# Fitting a helical minibinder to an FeS cluster biogenesis domain

A phenylalanine on a helix, next in sequence to an arginine, is the landmark of this binding site. The target was an FeS cluster biogenesis domain-containing protein from Lactobacillaceae, and the rest of its site offered a hydrophobic loop, two tyrosines and a stretch rich in acidic residues.

Target sequence: MKLTVTDSANNVIQEKAVNNPIILLSYDDGVGPYSPHGLEALQIAFKIVLISKDMQKKDYDLPIESNIGTIYAKGYSKRFLGSNLKIDFNANYHLLTLSDDGETIEDNLQIEDYR

Starting binder, 77 residues long: SETLLERLERIYERAKEKAPELTDEEREVAFNFLEAFLPRMRIVAARLAAGVRPSPEDEAAMAGFEKLIRRMKRFLQ

Predicted starting complex, target first:
Amino acid sequence: MKLTVTDSANNVIQEKAVNNPIILLSYDDGVGPYSPHGLEALQIAFKIVLISKDMQKKDYDLPIESNIGTIYAKGYSKRFLGSNLKIDFNANYHLLTLSDDGETIEDNLQIEDYR
Amino acid sequence: SETLLERLERIYERAKEKAPELTDEEREVAFNFLEAFLPRMRIVAARLAAGVRPSPEDEAAMAGFEKLIRRMKRFLQ
């Protein structure tokens, strides 16, 4: 499993990721301190979550290697993911996207900062 | 053509067949997801079969079911 973050997507992420946070790829299912939305409106979203290095991340036990460093996900969300992940920026809608081999996983990948 | 409810029920049967290959946490994720959504889809399907015009809430639910089906097919591979 590997993750590519495009330059345009990384520009958006790094604008918010000041002071070198830990970056999580979070399945926001209501489990844990950074997943408050859960089964909202019959949808469970993937999100980017920013935390400080001293904040707990026990639920995020799946390391994903990327071109911008290691990003952590919930282990049980692995089956929603795949081998060749990509985070891109859709400039037309000003939204980040998550895909695997061109198949969209999340078309509105929001960034939430818990620091 | 197959309805959204029929597709979702087939995914539920697929999840039951796959369950022995899943971890305890993976089974919980799959079945909590499906068991939350199936009753809601049955309600929407019953309204449509009775000739009730879909509400905005029904239309949003149907879009969510399409997304759910795609995600669960990937999850159950």

The binder approached that phenylalanine, the target's Phe80, with its second and third helices. Helix 2 lay against the target's Leu39, Leu42, Ile44 and Tyr76, while helix 3 reached the target's acidic Asp100, Glu103 and Glu106. Both helices met the target's Arg79.

Each mutant below was made from the baseline, meaning the best design up to that point, and compared with it. All structures and all effects on binding were computed rather than measured.

## Glu26Arg

Glu26Arg, in helix 2, was predicted to be strongly deleterious. The binder's glutamate had rested against the target's Arg79, and the mutant could not be placed reliably on the target. Repulsion between two arginines is a plausible cause, especially with the binder's Lys18 already nearby.

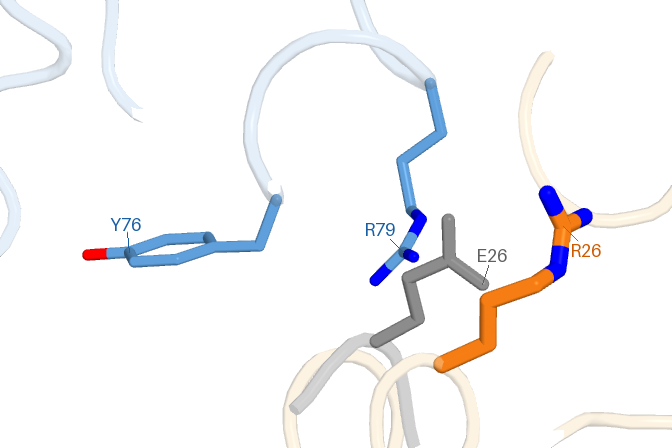
Glu26Arg beside the target's Tyr76 and Arg79, with the old side chain in gray, the new one in orange and target residues in blue. Here and below, any dashes link polar atoms that lie close in one sampled model; only those that persist from model to model count as bonds in the text.

## Arg71Phe + Leu76Tyr

The helix 3 pair Arg71Phe + Leu76Tyr ranked far worse than the starting design. The binder's Arg71 had formed a salt bridge with the target's Glu106 and hydrogen bonds to the target backbone at Ile44 and Ile105, whereas binder Leu76 only grazed the target. Phenylalanine cannot replace those polar bonds, but with two substitutions and no trustworthy model of the complex, the cause remained open.

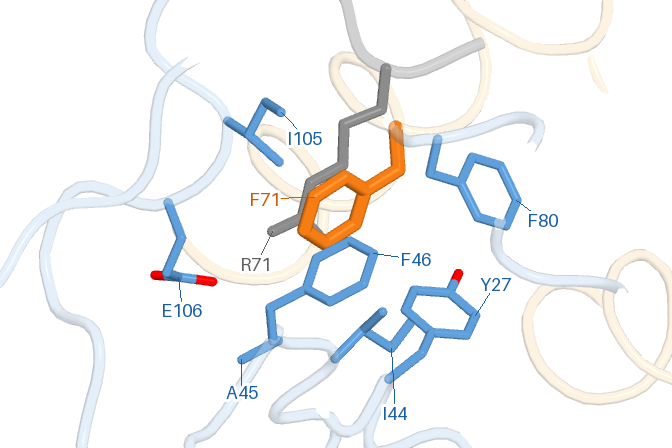
Arg71Phe among the target's Ile44, Phe46, Phe80, Ile105 and Glu106.

## Phe33Ile + Phe65Thr

Predicted affinity rose with Phe33Ile + Phe65Thr, which became the baseline. In helix 2, the new isoleucine kept the old ring's contacts with the target's Leu39 and Ile44. In helix 3, threonine gave up a contact with the target's Leu42. Smaller side chains may have eased the fit, though the contacts showed no clear reason for the gain.

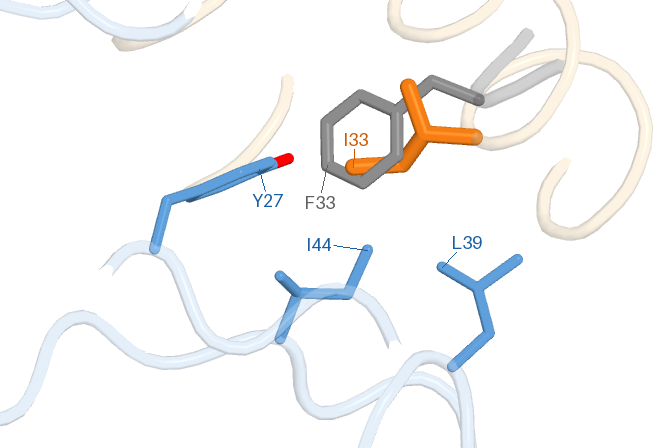
Phe33Ile near the target's Tyr27, Leu39 and Ile44.

## Arg71Tyr

Arg71Tyr was predicted to be beneficial and was carried forward. The salt bridge to the target's Glu106 became a hydrogen bond, and the tyrosine also bonded to the target backbone at Phe46. Its ring nestled among the target's Tyr27, Ile44, Ala45, Phe46, Phe80 and Ile105. This largely hydrophobic pocket seemed to suit an aromatic side chain that could also form hydrogen bonds.

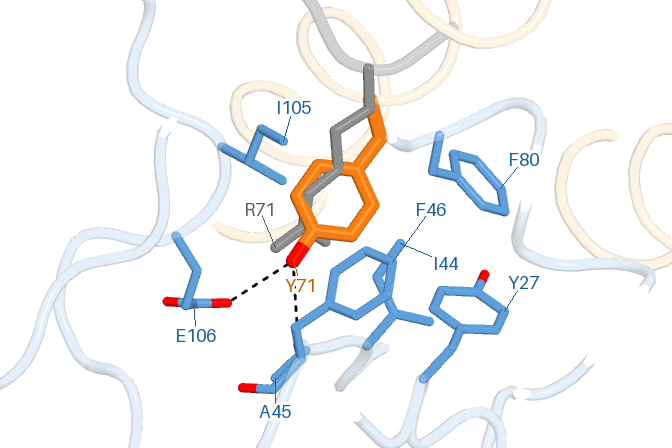
Arg71Tyr with the target's Tyr27, Phe46, Phe80, Ile105 and Glu106.

## Lys67Phe + Leu76His

With Lys67Phe + Leu76His in helix 3, the design was expected to be a much weaker binder. The binder's Lys67 had paired with the target's Glu106 and hydrogen-bonded to the target backbone at Ile44. No dependable arrangement emerged for the mutant. Losing the lysine's charge is a reasonable explanation, although the histidine may have contributed.

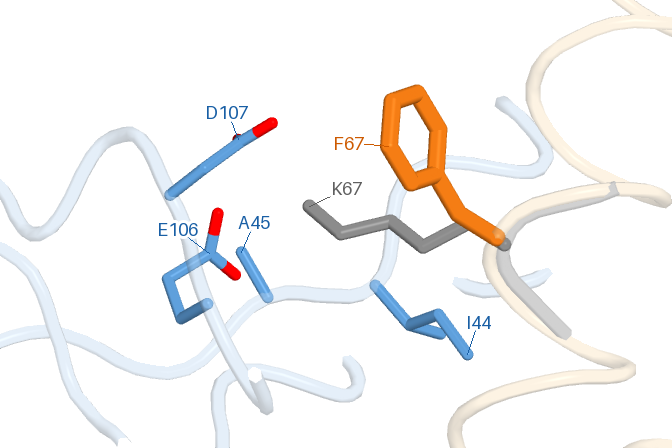
Lys67Phe, overlaid on the baseline's pose, near the target's Ile44, Ala45, Glu106 and Asp107.

## Tyr71His

Tyr71His ranked better and took over as the baseline. Histidine touched less of the pocket than tyrosine had, staying against the target's Tyr27, Phe80 and Ile105. Its hydrogen bonds went to new partners, the target's Tyr27 and the backbone of Ile105. The smaller ring may have positioned its polar atoms better, which could outweigh broader packing.

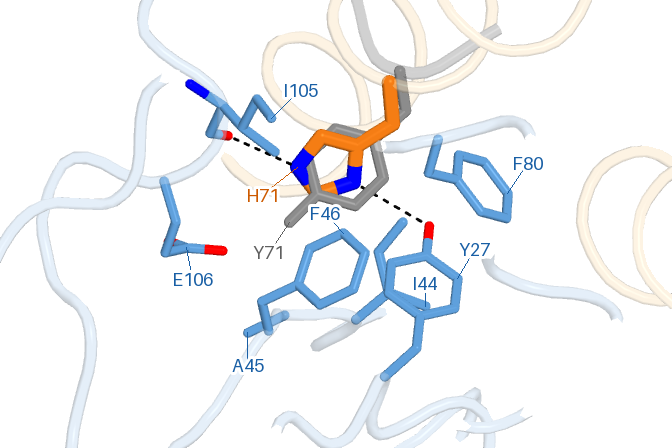
Tyr71His among the target's Tyr27, Phe46, Phe80 and Ile105.

## Phe37Met + Val52Tyr

Phe37Met + Val52Tyr was predicted to be neutral and was not kept. In helix 2, methionine held on to the target's Leu42 but lost the phenylalanine's contact with Ile44. Binder position 52, in a loop, made no lasting contact with either side chain. A flexible hydrophobic residue appeared adequate at binder position 37.

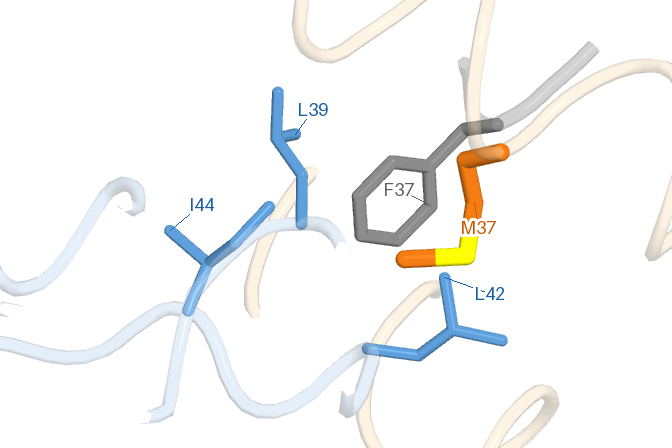
Phe37Met beside the target's Leu39, Leu42 and Ile44.

## Val29Thr + Arg74Lys

Val29Thr + Arg74Lys ranked about level with the baseline, which stayed in place. Threonine, similar in shape to valine, still leaned from helix 2 onto the target's Tyr76. In helix 3, the binder's Arg74 had formed salt bridges with the target's Asp100 and Glu103, and lysine retained the one to Asp100. Keeping the positive charge may have been enough in this setting.

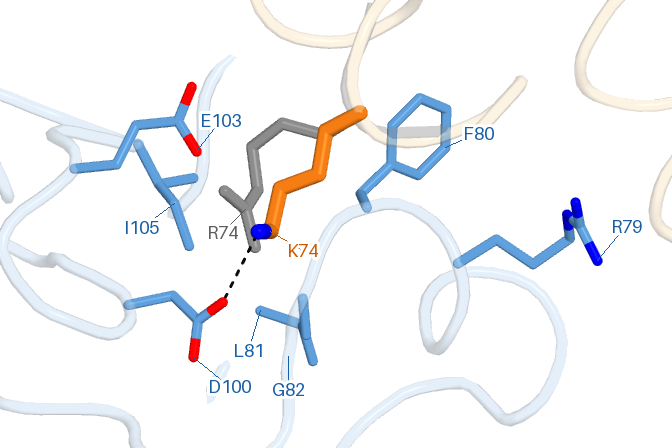
Arg74Lys with the target's Phe80, Leu81, Asp100 and Glu103.

## Phe75Trp

Predicted affinity fell sharply with Phe75Trp, near the end of helix 3. Both residues lay against the target's Arg79 and Phe80 and made a backbone hydrogen bond to Arg79, so the local contacts did not explain the drop. The binder's Leu68 did lose touch with the target's Ile44, but that also happened in a neutral mutant. The larger ring may simply have fitted poorly.

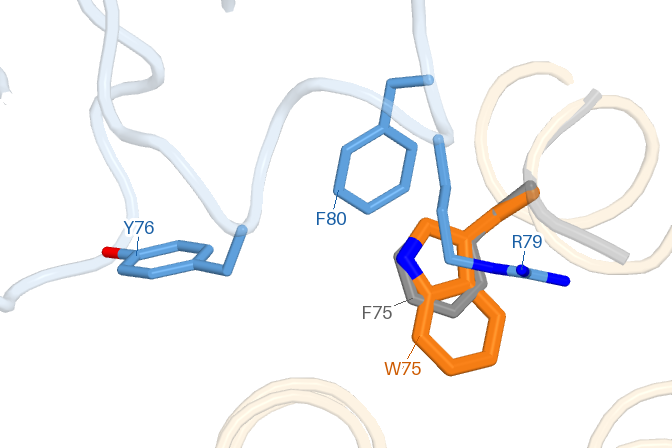
Phe75Trp next to the target's Tyr76, Arg79 and Phe80.

## His71Val

His71Val was predicted to be highly deleterious. Valine reached only the target's Phe80, losing the histidine's packing and hydrogen bonds at the target's Tyr27 and Ile105. A short, nonpolar side chain probably left the pocket underfilled and its polar groups without a partner.

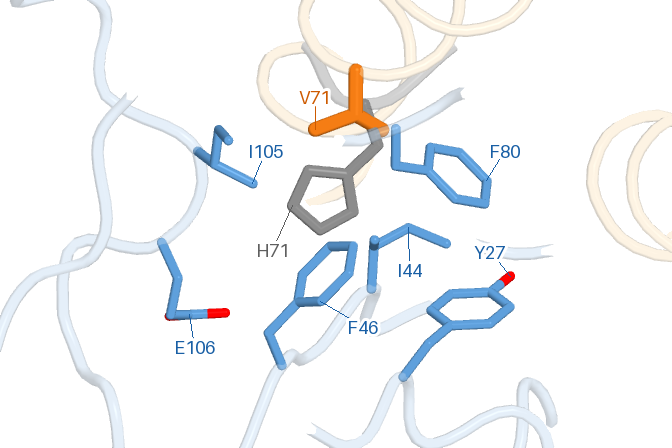
His71Val among the target's Tyr27, Phe46, Phe80 and Ile105.

## Leu22Asp + Lys67Ser

The mutant carrying Leu22Asp + Lys67Ser ranked far below the baseline. In the loop before helix 2, aspartate turned a packing contact with the target's Arg79 into a salt bridge. Serine, meanwhile, scarcely reached the target's Glu106, the lysine's former partner. The new ion pair may have been worth less than the lost one, though the two substitutions were not separated.

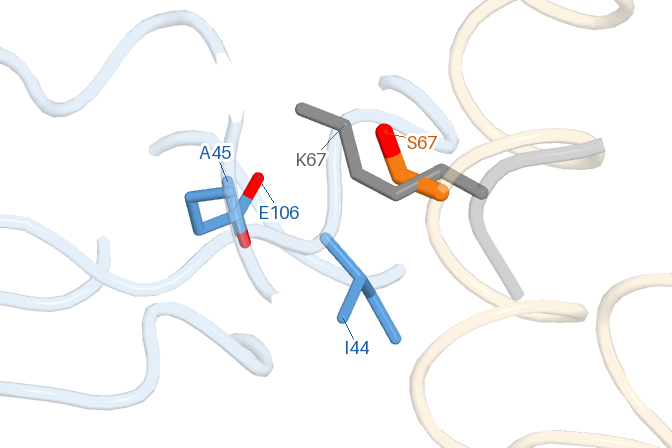
Lys67Ser near the target's Ile44, Ala45 and Glu106.

## Arg74Asn

Arg74Asn was expected to give a weaker binder. Asparagine preserved a hydrogen bond to the target backbone at Phe80, but lost the one at Leu81 and the salt bridges to the target's Asp100 and Glu103. It presumably lacked both the reach and the charge for that acidic patch.

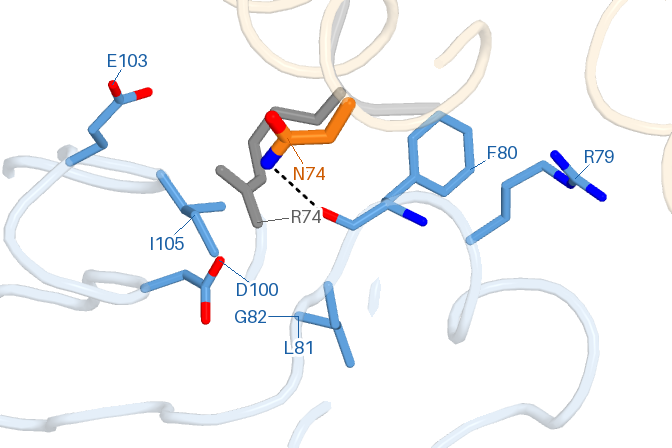
Arg74Asn with the target's Phe80, Leu81, Asp100 and Glu103.

## Arg74Tyr

Arg74Tyr brought a large fall in predicted affinity. The ring lay against the target's Phe80, Asp100 and Glu103 without any of the arginine's salt bridges or backbone hydrogen bonds. The same exchange had helped at binder position 71, but here it probably covered acidic groups while leaving their charge unbalanced.

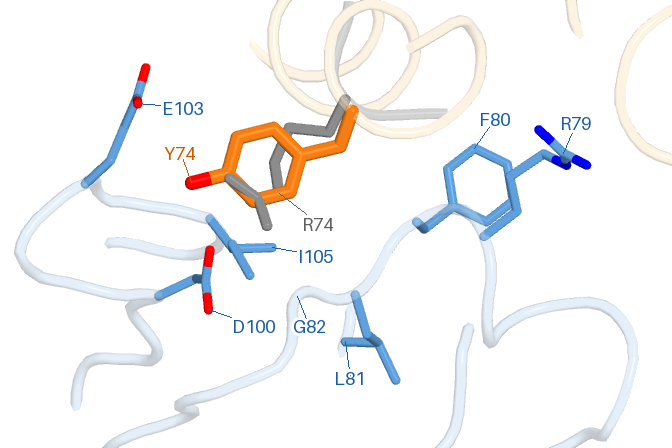
Arg74Tyr beside the target's Phe80, Asp100 and Glu103.

## Met72Leu

Met72Leu, in helix 3, left predicted affinity essentially unchanged and was not adopted. Leucine touched the target's Phe80 just as methionine had, suggesting that either medium-sized hydrophobic side chain could serve.

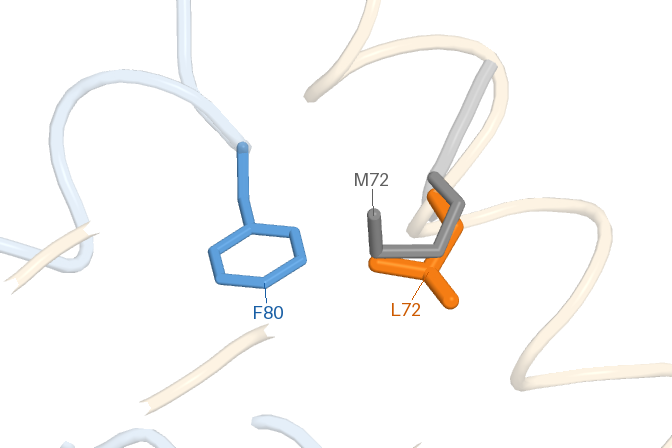
Met72Leu next to the target's Phe80.

## Glu26Asp + Phe37Trp

The helix 2 pair Glu26Asp + Phe37Trp was expected to make a stronger binder and became the baseline. Tryptophan kept the phenylalanine's contacts with the target's Leu42 and Ile44 and extended to Leu39 and Gln43. Aspartate stayed against the target's Arg79 but let go of Tyr76, and the binder's Arg40 gained a hydrogen bond to the target backbone at Glu40. Wider coverage of the hydrophobic loop could explain the gain, but neither substitution was tested alone.

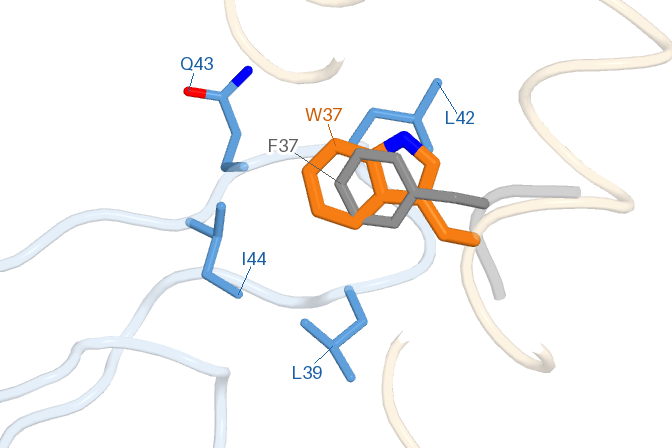
Phe37Trp with the target's Leu39, Leu42, Gln43 and Ile44.

## Ile33Met + Met41Arg

Ile33Met + Met41Arg, also in helix 2, ranked much worse. The new methionine kept the target's Leu39 but traded Ile44 for Tyr27 and Phe80. Arginine lost the contact that the binder's Met41 had made with the target's Leu42 and found no stable replacement. Either substitution could have disturbed the fit along the hydrophobic loop.

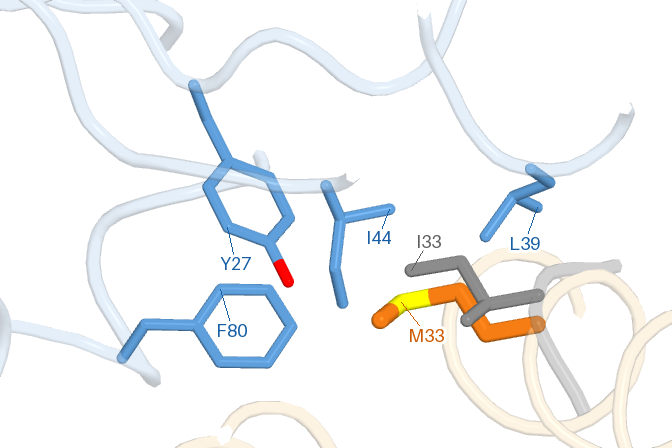
Ile33Met among the target's Tyr27, Leu39, Ile44 and Phe80.

## Lys67Gln

On its own, Lys67Gln was predicted to be severely deleterious. Glutamine replaced the salt bridge to the target's Glu106 with a hydrogen bond, and the binder's His71 lost its bond to the target's Tyr27. This pointed to a need for positive charge at binder position 67, consistent with the paired mutants that placed phenylalanine or serine there.

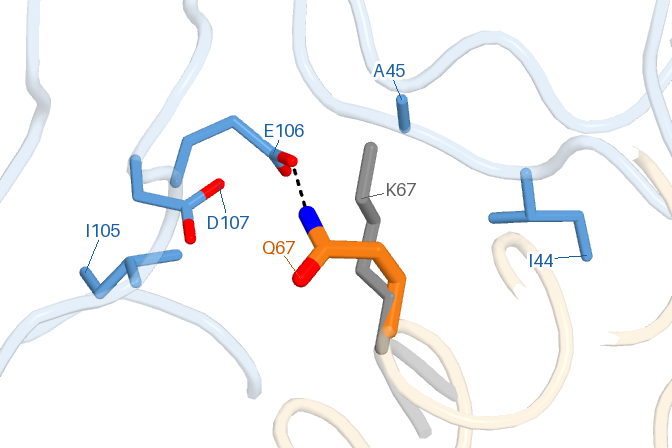
Lys67Gln near the target's Ile44, Ala45 and Glu106.

## Asn32Leu + Arg74Lys

Predicted affinity dropped steeply for Asn32Leu + Arg74Lys. Binder position 32, in helix 2, only brushed the target's Leu39 before and after. Lysine again kept the salt bridge to the target's Asp100 and lost the one to Glu103, while the binder's Arg70 parted from the target's Asp107. Because Arg74Lys had earlier belonged to a neutral pair, the drop could reflect the leucine, the changed baseline or the combination.

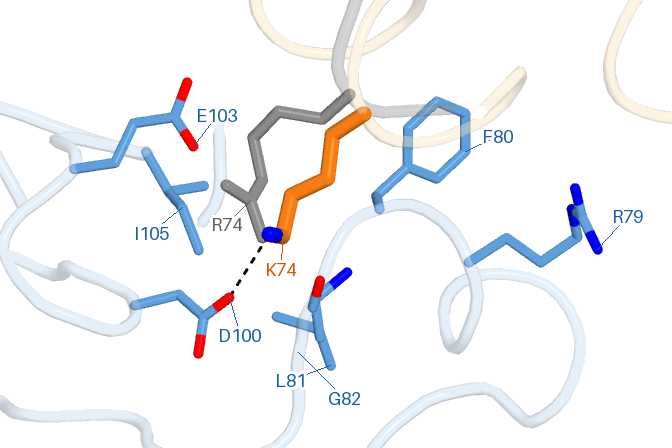
Arg74Lys among the target's Phe80, Leu81, Asp100, Glu103 and Ile105.

## Glu26Asp + Phe33Ile + Phe37Trp + Phe65Thr + Arg71His

The best design overall carried these five substitutions. It ranked far better than the start, and its interface was predicted with confidence.

Final binder: SETLLERLERIYERAKEKAPELTDEDREVAFNILEAWLPRMRIVAARLAAGVRPSPEDEAAMAGTEKLIRHMKRFLQ

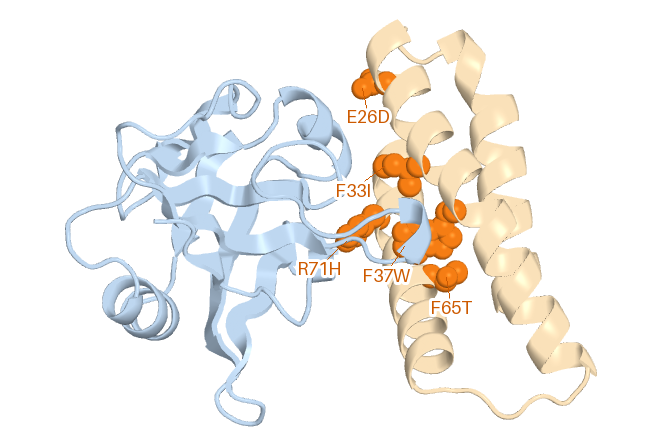
The whole final complex, with the target in pale blue, the binder in pale orange and side chains that differ from the start as orange spheres.

## What this target wants from a binder

On helix 3, the predictions favored a hydrogen-bonding ring flanked by positive charges. Binder position 71, in the pocket lined by the target's Tyr27, Phe46, Phe80 and Ile105, did best with histidine, followed by tyrosine and then arginine. Lysine was preferred at binder position 67, opposite the target's Glu106. Arginine was the safest choice at binder position 74, where it reached the target's Asp100, Glu103 and nearby backbone. Against the target's Phe80, binder position 75 favored phenylalanine, while 72 accepted methionine or leucine.

On helix 2, the predictions favored hydrophobic cover for the target's Leu39, Leu42 and Ile44, supplied by the binder's Ile33, Trp37 and Met41, along with an acidic residue at binder position 26 beside the target's Arg79. These preferences rested mostly on paired substitutions, so they are less certain individually.

The clearest things to avoid in the binder, according to the predictions, were arginine at 26, an uncharged residue at 67 or 74, a small nonpolar residue at 71 and tryptophan at 75.